# A nanobody against a barrier-to-autointegration factor-like protein

The target is a barrier-to-autointegration factor-like protein from Mercenaria mercenaria.

Target sequence: MPSKKVKKFASEPVGNKHVSEVGGIGEKFGKQLEEEDYEYAKDLLIEFMRLGETERRFKRFLGKLLPRANTKHIQDCYESVAGWCDNYPKEKYLLLYPKHESEE

Starting nanobody, numbered sequentially along the chain: QVQLVESGGGLVQAGGSLRLSCAASGFTVNNNNMYWYRQAPGKEREWVAAILAGSNYAEYADSVKGRFTISRDNAKNTVYLQMNSLKPEDTAVYYCYVRINGEYWGQGTQVTVSA

Folding the sequences together gives this model.
């Protein structure tokens, strides 16, 4: 998987991009992720935050869901997701609270 | 520069309570998801609790739900972990964590729970 896909993903708003637009995730792995309810790229961004925004926990999660993915696939996916969160710190908050902040 | 300093650890008997503090500098705690992790001897560092940016929404590991409470004091730029009903298996070094263009960890504070 080329580093260009990683950089493109991390440098653009995520919107409703399909999960296969994430670096390291092609059509095959994208379909596997859809089967686990991760249809959109934003679903992986939310999961990264739920897992504590660490490389170790996110890569472990990916390895469990995508047992046939190699180290390069896993690294590219992590760099895409973590890079996006680093570039869009305010926007990642909006993914967690799509309506408002009134939850207690 | 981003800095996290934990305090409040110590030795406590099972059933007791401790409150950990994480004083932050170089960023605003309310603008970032803040996390507590812990690492017991011979084990991997594990996630314990999260408090999400701009809210009181918190999540907890199953092993601590109902016993631990994460909170934030924006005026002091500090995150807390209130730990109640402590068990020997809670014995660990506790770390405050934030991701801001990379991973940042505090130095950790030791919590030891004796039977």
């Amino acid at each position: 998987m080329p580093s260009k896909k990683v950089k493109k993903f991390a440098s653009e708003p995520v919107g409703n991009k399909h999960v296969s637009e994430v670096g390291g995730i092609g059509e095959k792995f994208g379909k596997q992720l859809e089967e686990e309810d991760y249809e959109y790229a934003k679903d992986l961004l939310i999961e990264f935050m739920r897992l504590g925004e660490t490389e170790r926990r996110f890569k472990r999660f990916l390895g469990k869901l995508l047992p046939r993915a190699n180290t390069k696939h896993i690294q590219d996916c992590y760099e895409s997701v973590a890079g996006w969160c680093d570039n869009y710190p305010k926007e990642k908050y909006l993914l967690l609270y799509p309506k408002h902040e009134s939850e207690e | 520069q981003v800095q996290l300093v934990e305090s409040g650890g110590g030795l406590v008997q099972a059933g007791g309570s401790l409150r950990l503090s994480c004083a932050a500098s170089g960023f605003t705690v309310n603008n970032n998801n803040m996390y507590w992790y812990r690492q017991a001897p011979g084990k991997e560092r594990e996630w314990v609790a999260a408090i999400l940016a701009g809210s009181n929404y918190a999540e907890y590991a199953d092993s601590v739900k109902g016993r631990f409470t994460i909170s934030r004091d924006n005026a002091k730029n500090t995150v807390y972990l209130q730990m109640n009903s402590l068990k020997p298996e809670d014995t660990a070094v506790y770390y405050c964590y934030v991701r801001i263009n990379g991973e940042y960890w505090g130095q950790g504070t030791q919590v030891t729970v004796s039977a």

Every structure and effect on binding described here is a computational prediction, not a measurement.

## 1. N31D/L52Y

The binder's Asn31, in CDR1, has no steady contact, while its Leu52, in CDR2, rests against target Leu96 and Tyr97. For the N31D/L52Y mutant, we'd expect binding to be much stronger than the starting design's. Both changes carry forward.

Asp31 grazes target Lys90, and Tyr52 packs against Leu96. A favorable charge pairing or a broad ring against the leucine could explain the gain, but this mutant cannot separate them.

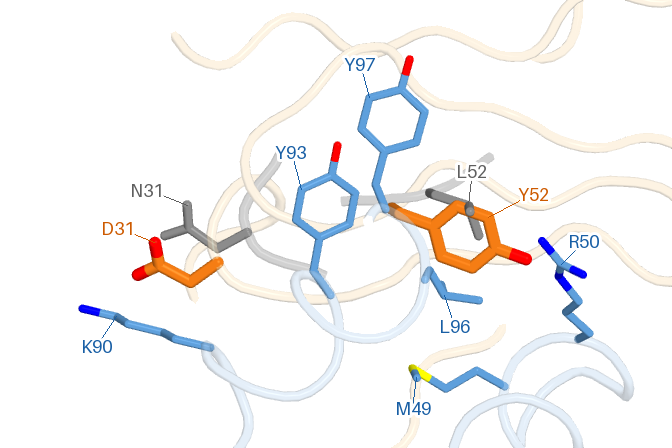
L52Y and N31D near target Lys90, Leu96 and Tyr97, with old side chains gray, new ones orange and target residues blue. Dashes in these pictures mark polar contacts in a single prediction; only those that persist from model to model count as bonds in the text.

## 2. A53Q/N101K

Binder Ala53, in CDR2, just brushes target Tyr93, and Asn101, in CDR3, hydrogen-bonds through its backbone to target Asp86. Applied to this binder, A53Q/N101K is predicted to benefit binding, and the mutant becomes the running best.

Gln53 packs against Tyr93 and hydrogen-bonds to the backbone of target Pro89. Lys101 keeps the backbone bond and also lies against Asp86. Both longer side chains reach more of the target, so either may contribute.

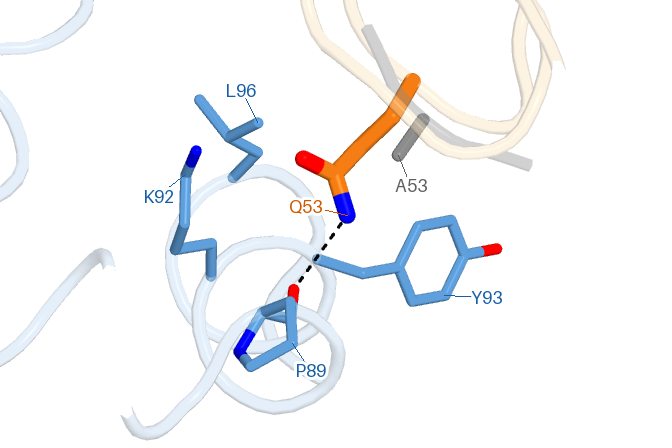
A53Q beside target Pro89, Lys92, Tyr93 and Leu96.

## 3. Y57F/G102K

In CDR2, binder Tyr57 packs against target Tyr97; in CDR3, Gly102 makes no lasting contact. Here is the computed call for Y57F/G102K: binding is sharply down, and neither change is kept.

Phe57 only skims the target tyrosine, and Lys102 finds no steady partner. The missing hydroxyl may have helped seat the ring, or replacing a flexible glycine may strain CDR3.

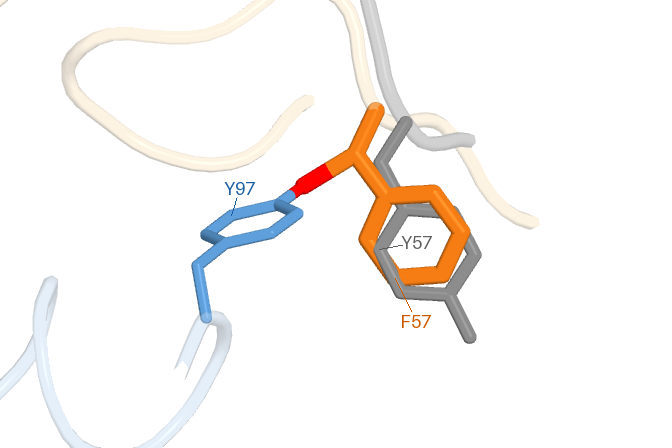
Y57F next to target Tyr97.

## 4. E59Y

Binder Glu59, in CDR2, lies against target Arg50 and forms a salt bridge with it. If E59Y is tested, it should come out behind the running best, so the glutamate stays.

Tyr59 has no steady contact with the target. An aromatic ring can stack on arginine, but this one does not, and the loss probably reflects a charge pair given up for nothing.

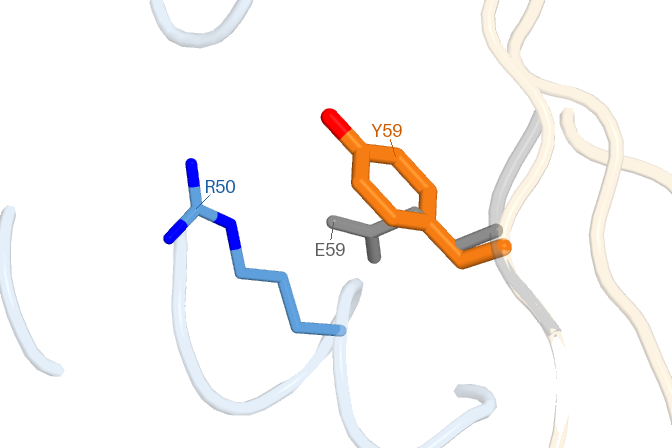
E59Y near target Arg50.

## 5. N33R/Q53A

The binder's Asn33, in CDR1, hydrogen-bonds to target Glu53, while its Gln53 contacts target Pro89 and Tyr93. With N33R/Q53A, what follows for predicted binding is severe impairment. The mutant is set aside.

It cannot be placed on the target with confidence, so its contacts are unknown. Arginine complements glutamate in charge but may be too long for this spot, and alanine cannot make the glutamine's side-chain hydrogen bond.

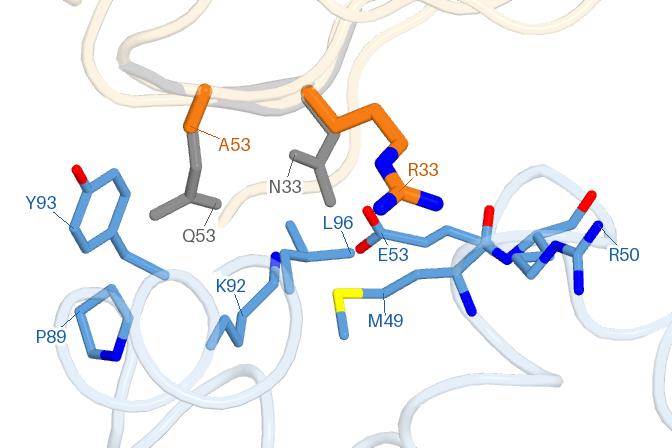
N33R and Q53A overlaid on the earlier design's pose, near target Glu53, Pro89 and Tyr93.

## 6. Y57E/K101N

Binder Tyr57 leans on target Tyr97, and binder Lys101 both packs against and backbone-bonds to target Asp86. For the Y57E/K101N mutant, we'd expect binding to be far weaker than the running best's, which is retained.

No reliable binding arrangement emerges. Earlier designs dock with Asn101, which casts more suspicion on trading an aromatic ring for a charged glutamate, although that change is not tested alone.

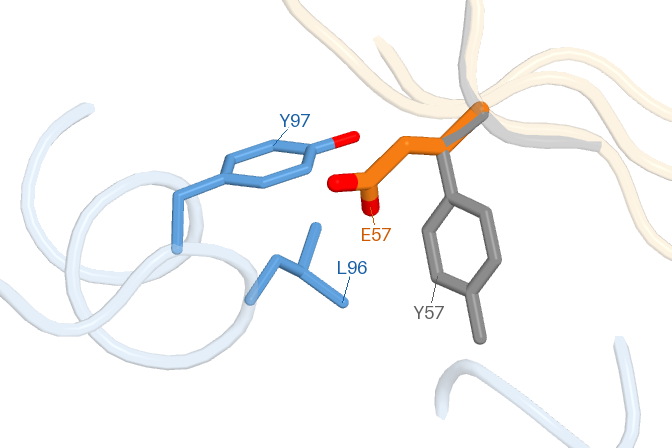
Y57E superimposed on the earlier design's pose, beside target Leu96 and Tyr97.

## 7. N33A/Y57A

This mutant shortens binder Asn33, which bonds to target Glu53, and binder Tyr57, which rests on target Tyr97. N33A/Y57A is predicted to be highly detrimental to binding and goes no further.

Ala33 now meets target Tyr93 through packing and a backbone hydrogen bond, while Ala57 still touches Tyr97. Elsewhere, binder Gln53 loses its bond to Pro89, and binder Ser55 loses both its bond and its packing with Tyr97. Removing these side chains seems to shift CDR2, disturbing residues that are themselves unchanged.

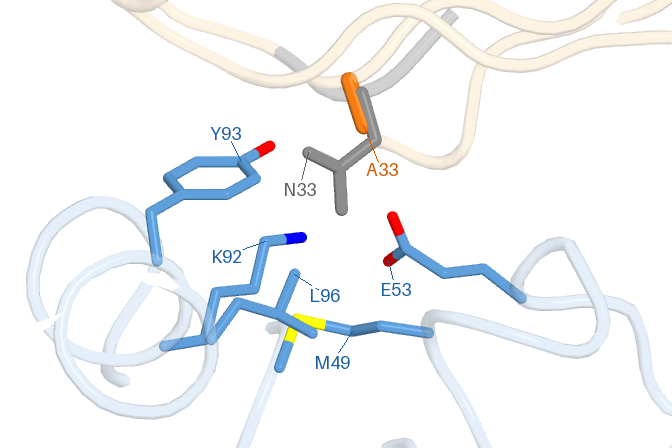
N33A among target Met49, Glu53, Tyr93 and Leu96.

## 8. Y52L

Binder Tyr52, which packs against target Leu96, reverts to the original leucine. The computed call for Y52L is that binding is steeply down, so tyrosine remains.

Leu52 touches both Leu96 and Tyr97 of the target, so the list of contacts does not explain the drop. The ring may simply fit better. This lone change shows that Tyr52 matters to the prediction and suggests it contributes to the first mutant's gain.

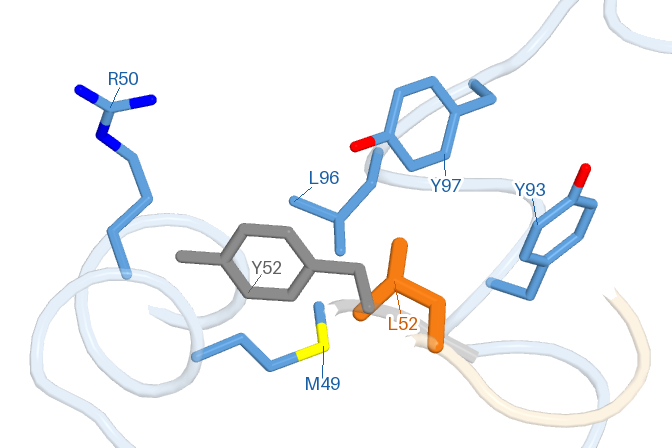
Y52L near target Tyr93, Leu96 and Tyr97.

## 9. G54M

Binder Gly54, in CDR2, makes only glancing contact with target Tyr93. If G54M is tested, it should come out ahead, and it becomes the running best.

Met54 packs against Tyr93. Glycine has no side chain to offer, whereas flexible, sulfur-containing methionine can settle against an aromatic ring. That added nonpolar contact is the likely source of the gain.

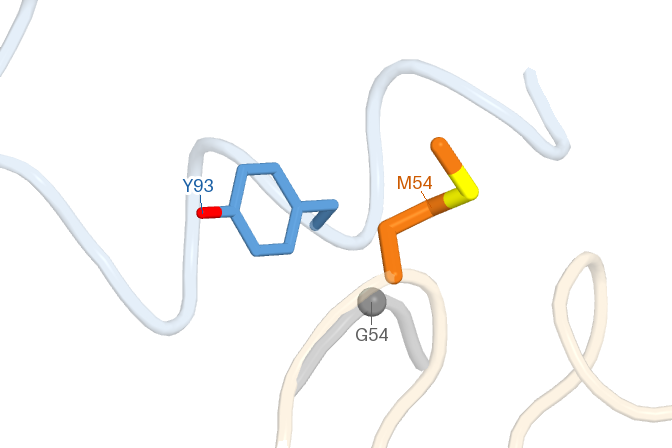
G54M beside target Tyr93.

## 10. N33K/M54L

Binder Asn33 hydrogen-bonds to target Glu53, and binder Met54 sits against target Tyr93. The binder is changed by N33K/M54L, and the modelled result is a major impairment of binding. Both changes are dropped.

The mutant has no dependable position on the target. Lysine, like arginine, may be too long to replace Asn33 despite its complementary charge. Branched leucine could also fit Tyr93 less well than methionine does.

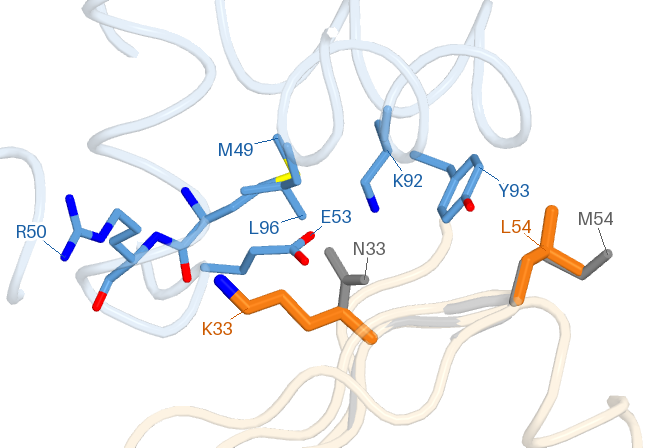
N33K and M54L laid over the earlier design's pose, near target Glu53 and Tyr93.

## 11. Y97Q/K101Y

The binder's own Tyr97, in CDR3, packs against target Glu53 and Thr54 and hydrogen-bonds to the Glu53 backbone. Binder Lys101 rests against target Asp86. For Y97Q/K101Y, we'd expect much weaker binding than the running best's, so the pair is discarded.

The complex is too uncertain to read contacts from. Glutamine can hydrogen-bond but lacks the ring's flat surface, and Tyr101 removes a positive charge beside an aspartate; either could be costly.

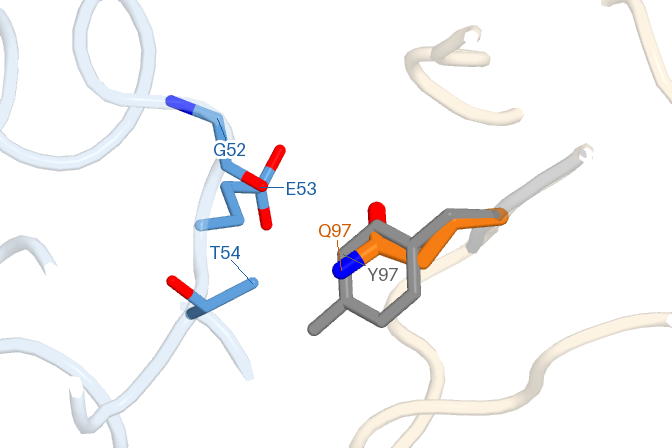
Y97Q placed on the earlier design's pose, beside target Gly52, Glu53 and Thr54.

## 12. S55I/E103K

Binder Ser55, in CDR2, touches and hydrogen-bonds to target Tyr97. Binder Glu103, in CDR3, packs against target Thr54 and bonds to the backbone of Glu55, close to that residue's like charge. Applied here, S55I/E103K is predicted to harm binding greatly and is not adopted.

No convincing complex forms in the prediction. Lysine might seem to relieve the repulsion, but it cannot accept a hydrogen bond as glutamate can. Isoleucine, meanwhile, replaces a small hydroxyl-bearing residue with nonpolar bulk.

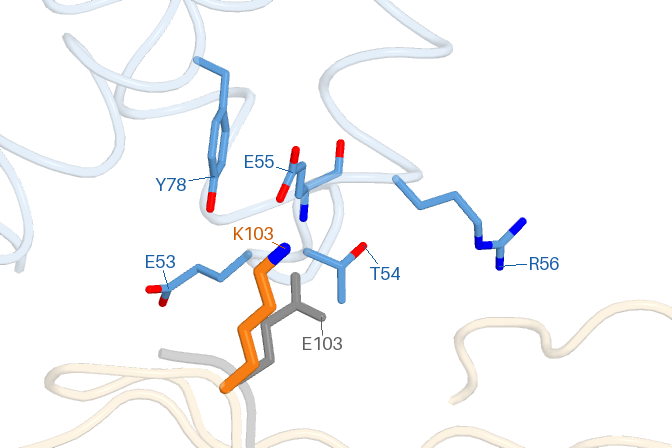
E103K overlaid on the earlier design's pose, near target Thr54, Glu55 and Arg56.

## 13. Y35S/Y52M

Binder Tyr35, in CDR1, packs against target Gly52 and Glu53 and hydrogen-bonds to Glu53 and the Met49 backbone. Binder Tyr52 lies against target Leu96. Here is the predicted call for Y35S/Y52M: binding is far down, and both tyrosines stay.

Met52 still meets Leu96, but Ser35 scarcely reaches Gly52. Binder Tyr37 also loses its bond to the Gly52 backbone, and binder Glu103 and Trp105 come off target Thr54. The grip on this target loop appears to loosen, though losing the ring at position 52 may also contribute.

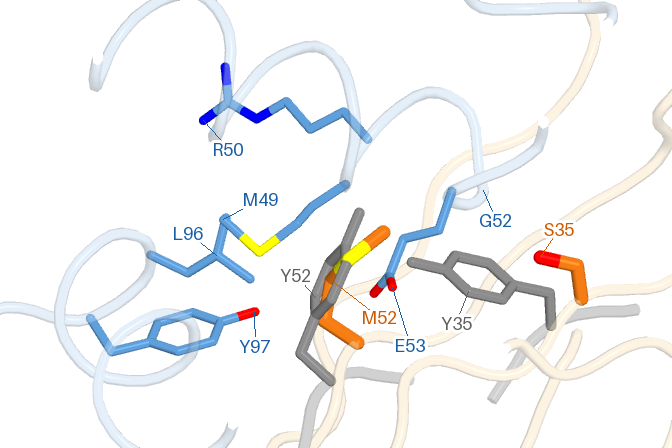
Y52M and Y35S near target Met49, Gly52, Glu53 and Leu96.

## 14. R99W

Binder Arg99, in CDR3, packs against target Phe48, Glu53 and Ala82 and forms a salt bridge with Asp86. If R99W is tested, it should fall well behind the running best, so arginine is kept.

This one change leaves the binder without a trustworthy placement. Arginine probably suits the site because its slender chain lies along nonpolar surface while its charged tip reaches the aspartate. Tryptophan is bulky, rigid and uncharged.

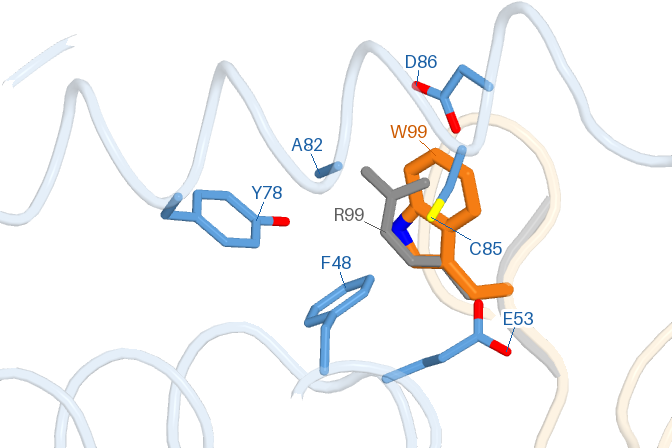
R99W superimposed on the earlier design's pose, among target Phe48, Glu53, Ala82 and Asp86.

## 15. S55N/E59D

Binder Ser55 packs against and bonds to target Tyr97, and binder Glu59 pairs with target Arg50. With the conservative changes S55N/E59D, what follows for predicted binding is impairment, leaving the running best in place.

Asn55 and Asp59 only graze those partners, and both the hydrogen bond and the salt bridge are gone. Similar chemistry seems insufficient when the reach is different: asparagine is larger than serine, and aspartate is shorter than glutamate.

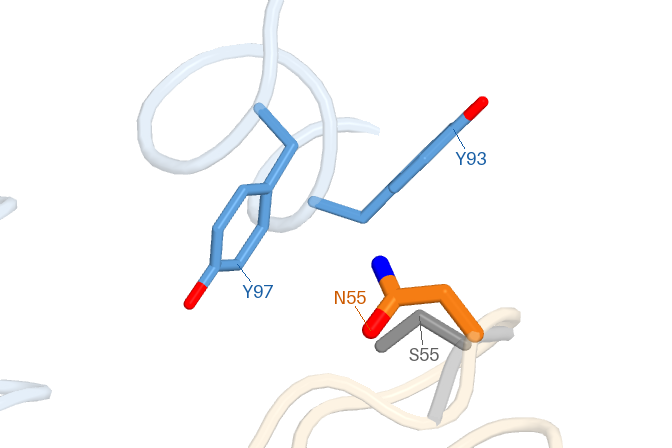
S55N beside target Tyr93 and Tyr97.

## 16. Y97T/E103N

Binder Tyr97 and Glu103 both pack against target Thr54 and bond to the backbones of target Glu53 and Glu55, respectively. For Y97T/E103N, we'd expect binding to be far weaker than the running best's, and neither change is taken up.

The mutant's position on the target is unresolved. Both replacements are shorter and may fail to reach their backbone partners, offsetting any relief from removing the charge near Glu55.

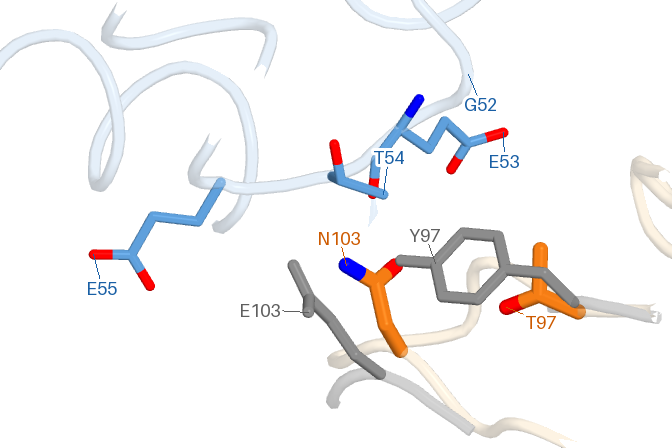
E103N and Y97T laid over the earlier design's pose, near target Glu53, Thr54 and Glu55.

## What this target wants from a binder

The best design overall is mutant 9, which carries N31D/L52Y/A53Q/G54M/N101K. It has a confidently modelled interface and is predicted to bind far better than the starting nanobody.

Final sequence: QVQLVESGGGLVQAGGSLRLSCAASGFTVNDNNMYWYRQAPGKEREWVAAIYQMSNYAEYADSVKGRFTISRDNAKNTVYLQMNSLKPEDTAVYYCYVRIKGEYWGQGTQVTVSA

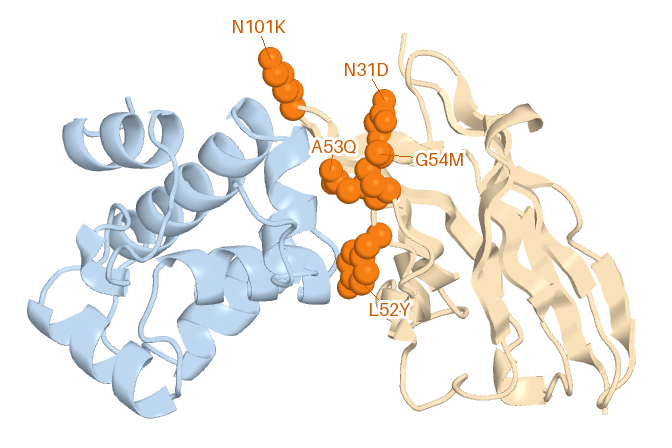
The whole final complex, with the target pale blue, the binder pale orange and side chains that differ from the start as orange spheres.

The predictions favor a CDR2 that covers the target's patch of Tyr93, Leu96 and Tyr97. Single changes support binder Tyr52 over leucine and Met54 over glycine. Gln53, small polar Ser55 and aromatic Tyr57 complete this surface, though their evidence comes from paired changes.

Around the target's Gly52–Thr54 loop, the favored design combines packing with hydrogen bonds from binder Asn33, Tyr35, Tyr97 and Glu103. Framework residues Tyr37, Trp47 and Trp105 add packing nearby but remain untested.

The predictions also favor charges with enough reach: binder Arg99 for target Asp86, and binder Glu59 for target Arg50. Binder Glu44, also untested, pairs with target Arg56 and Arg60. Asp31 and Lys101 are retained, but their individual worth is unknown.

The predictions argue against swapping the salt bridges at binder positions 59 and 99 for aromatic rings, shrinking the binder's interface tyrosines, or introducing a long basic side chain at position 33 or 103 merely because a target glutamate is close. The last two cautions rest mostly on paired changes.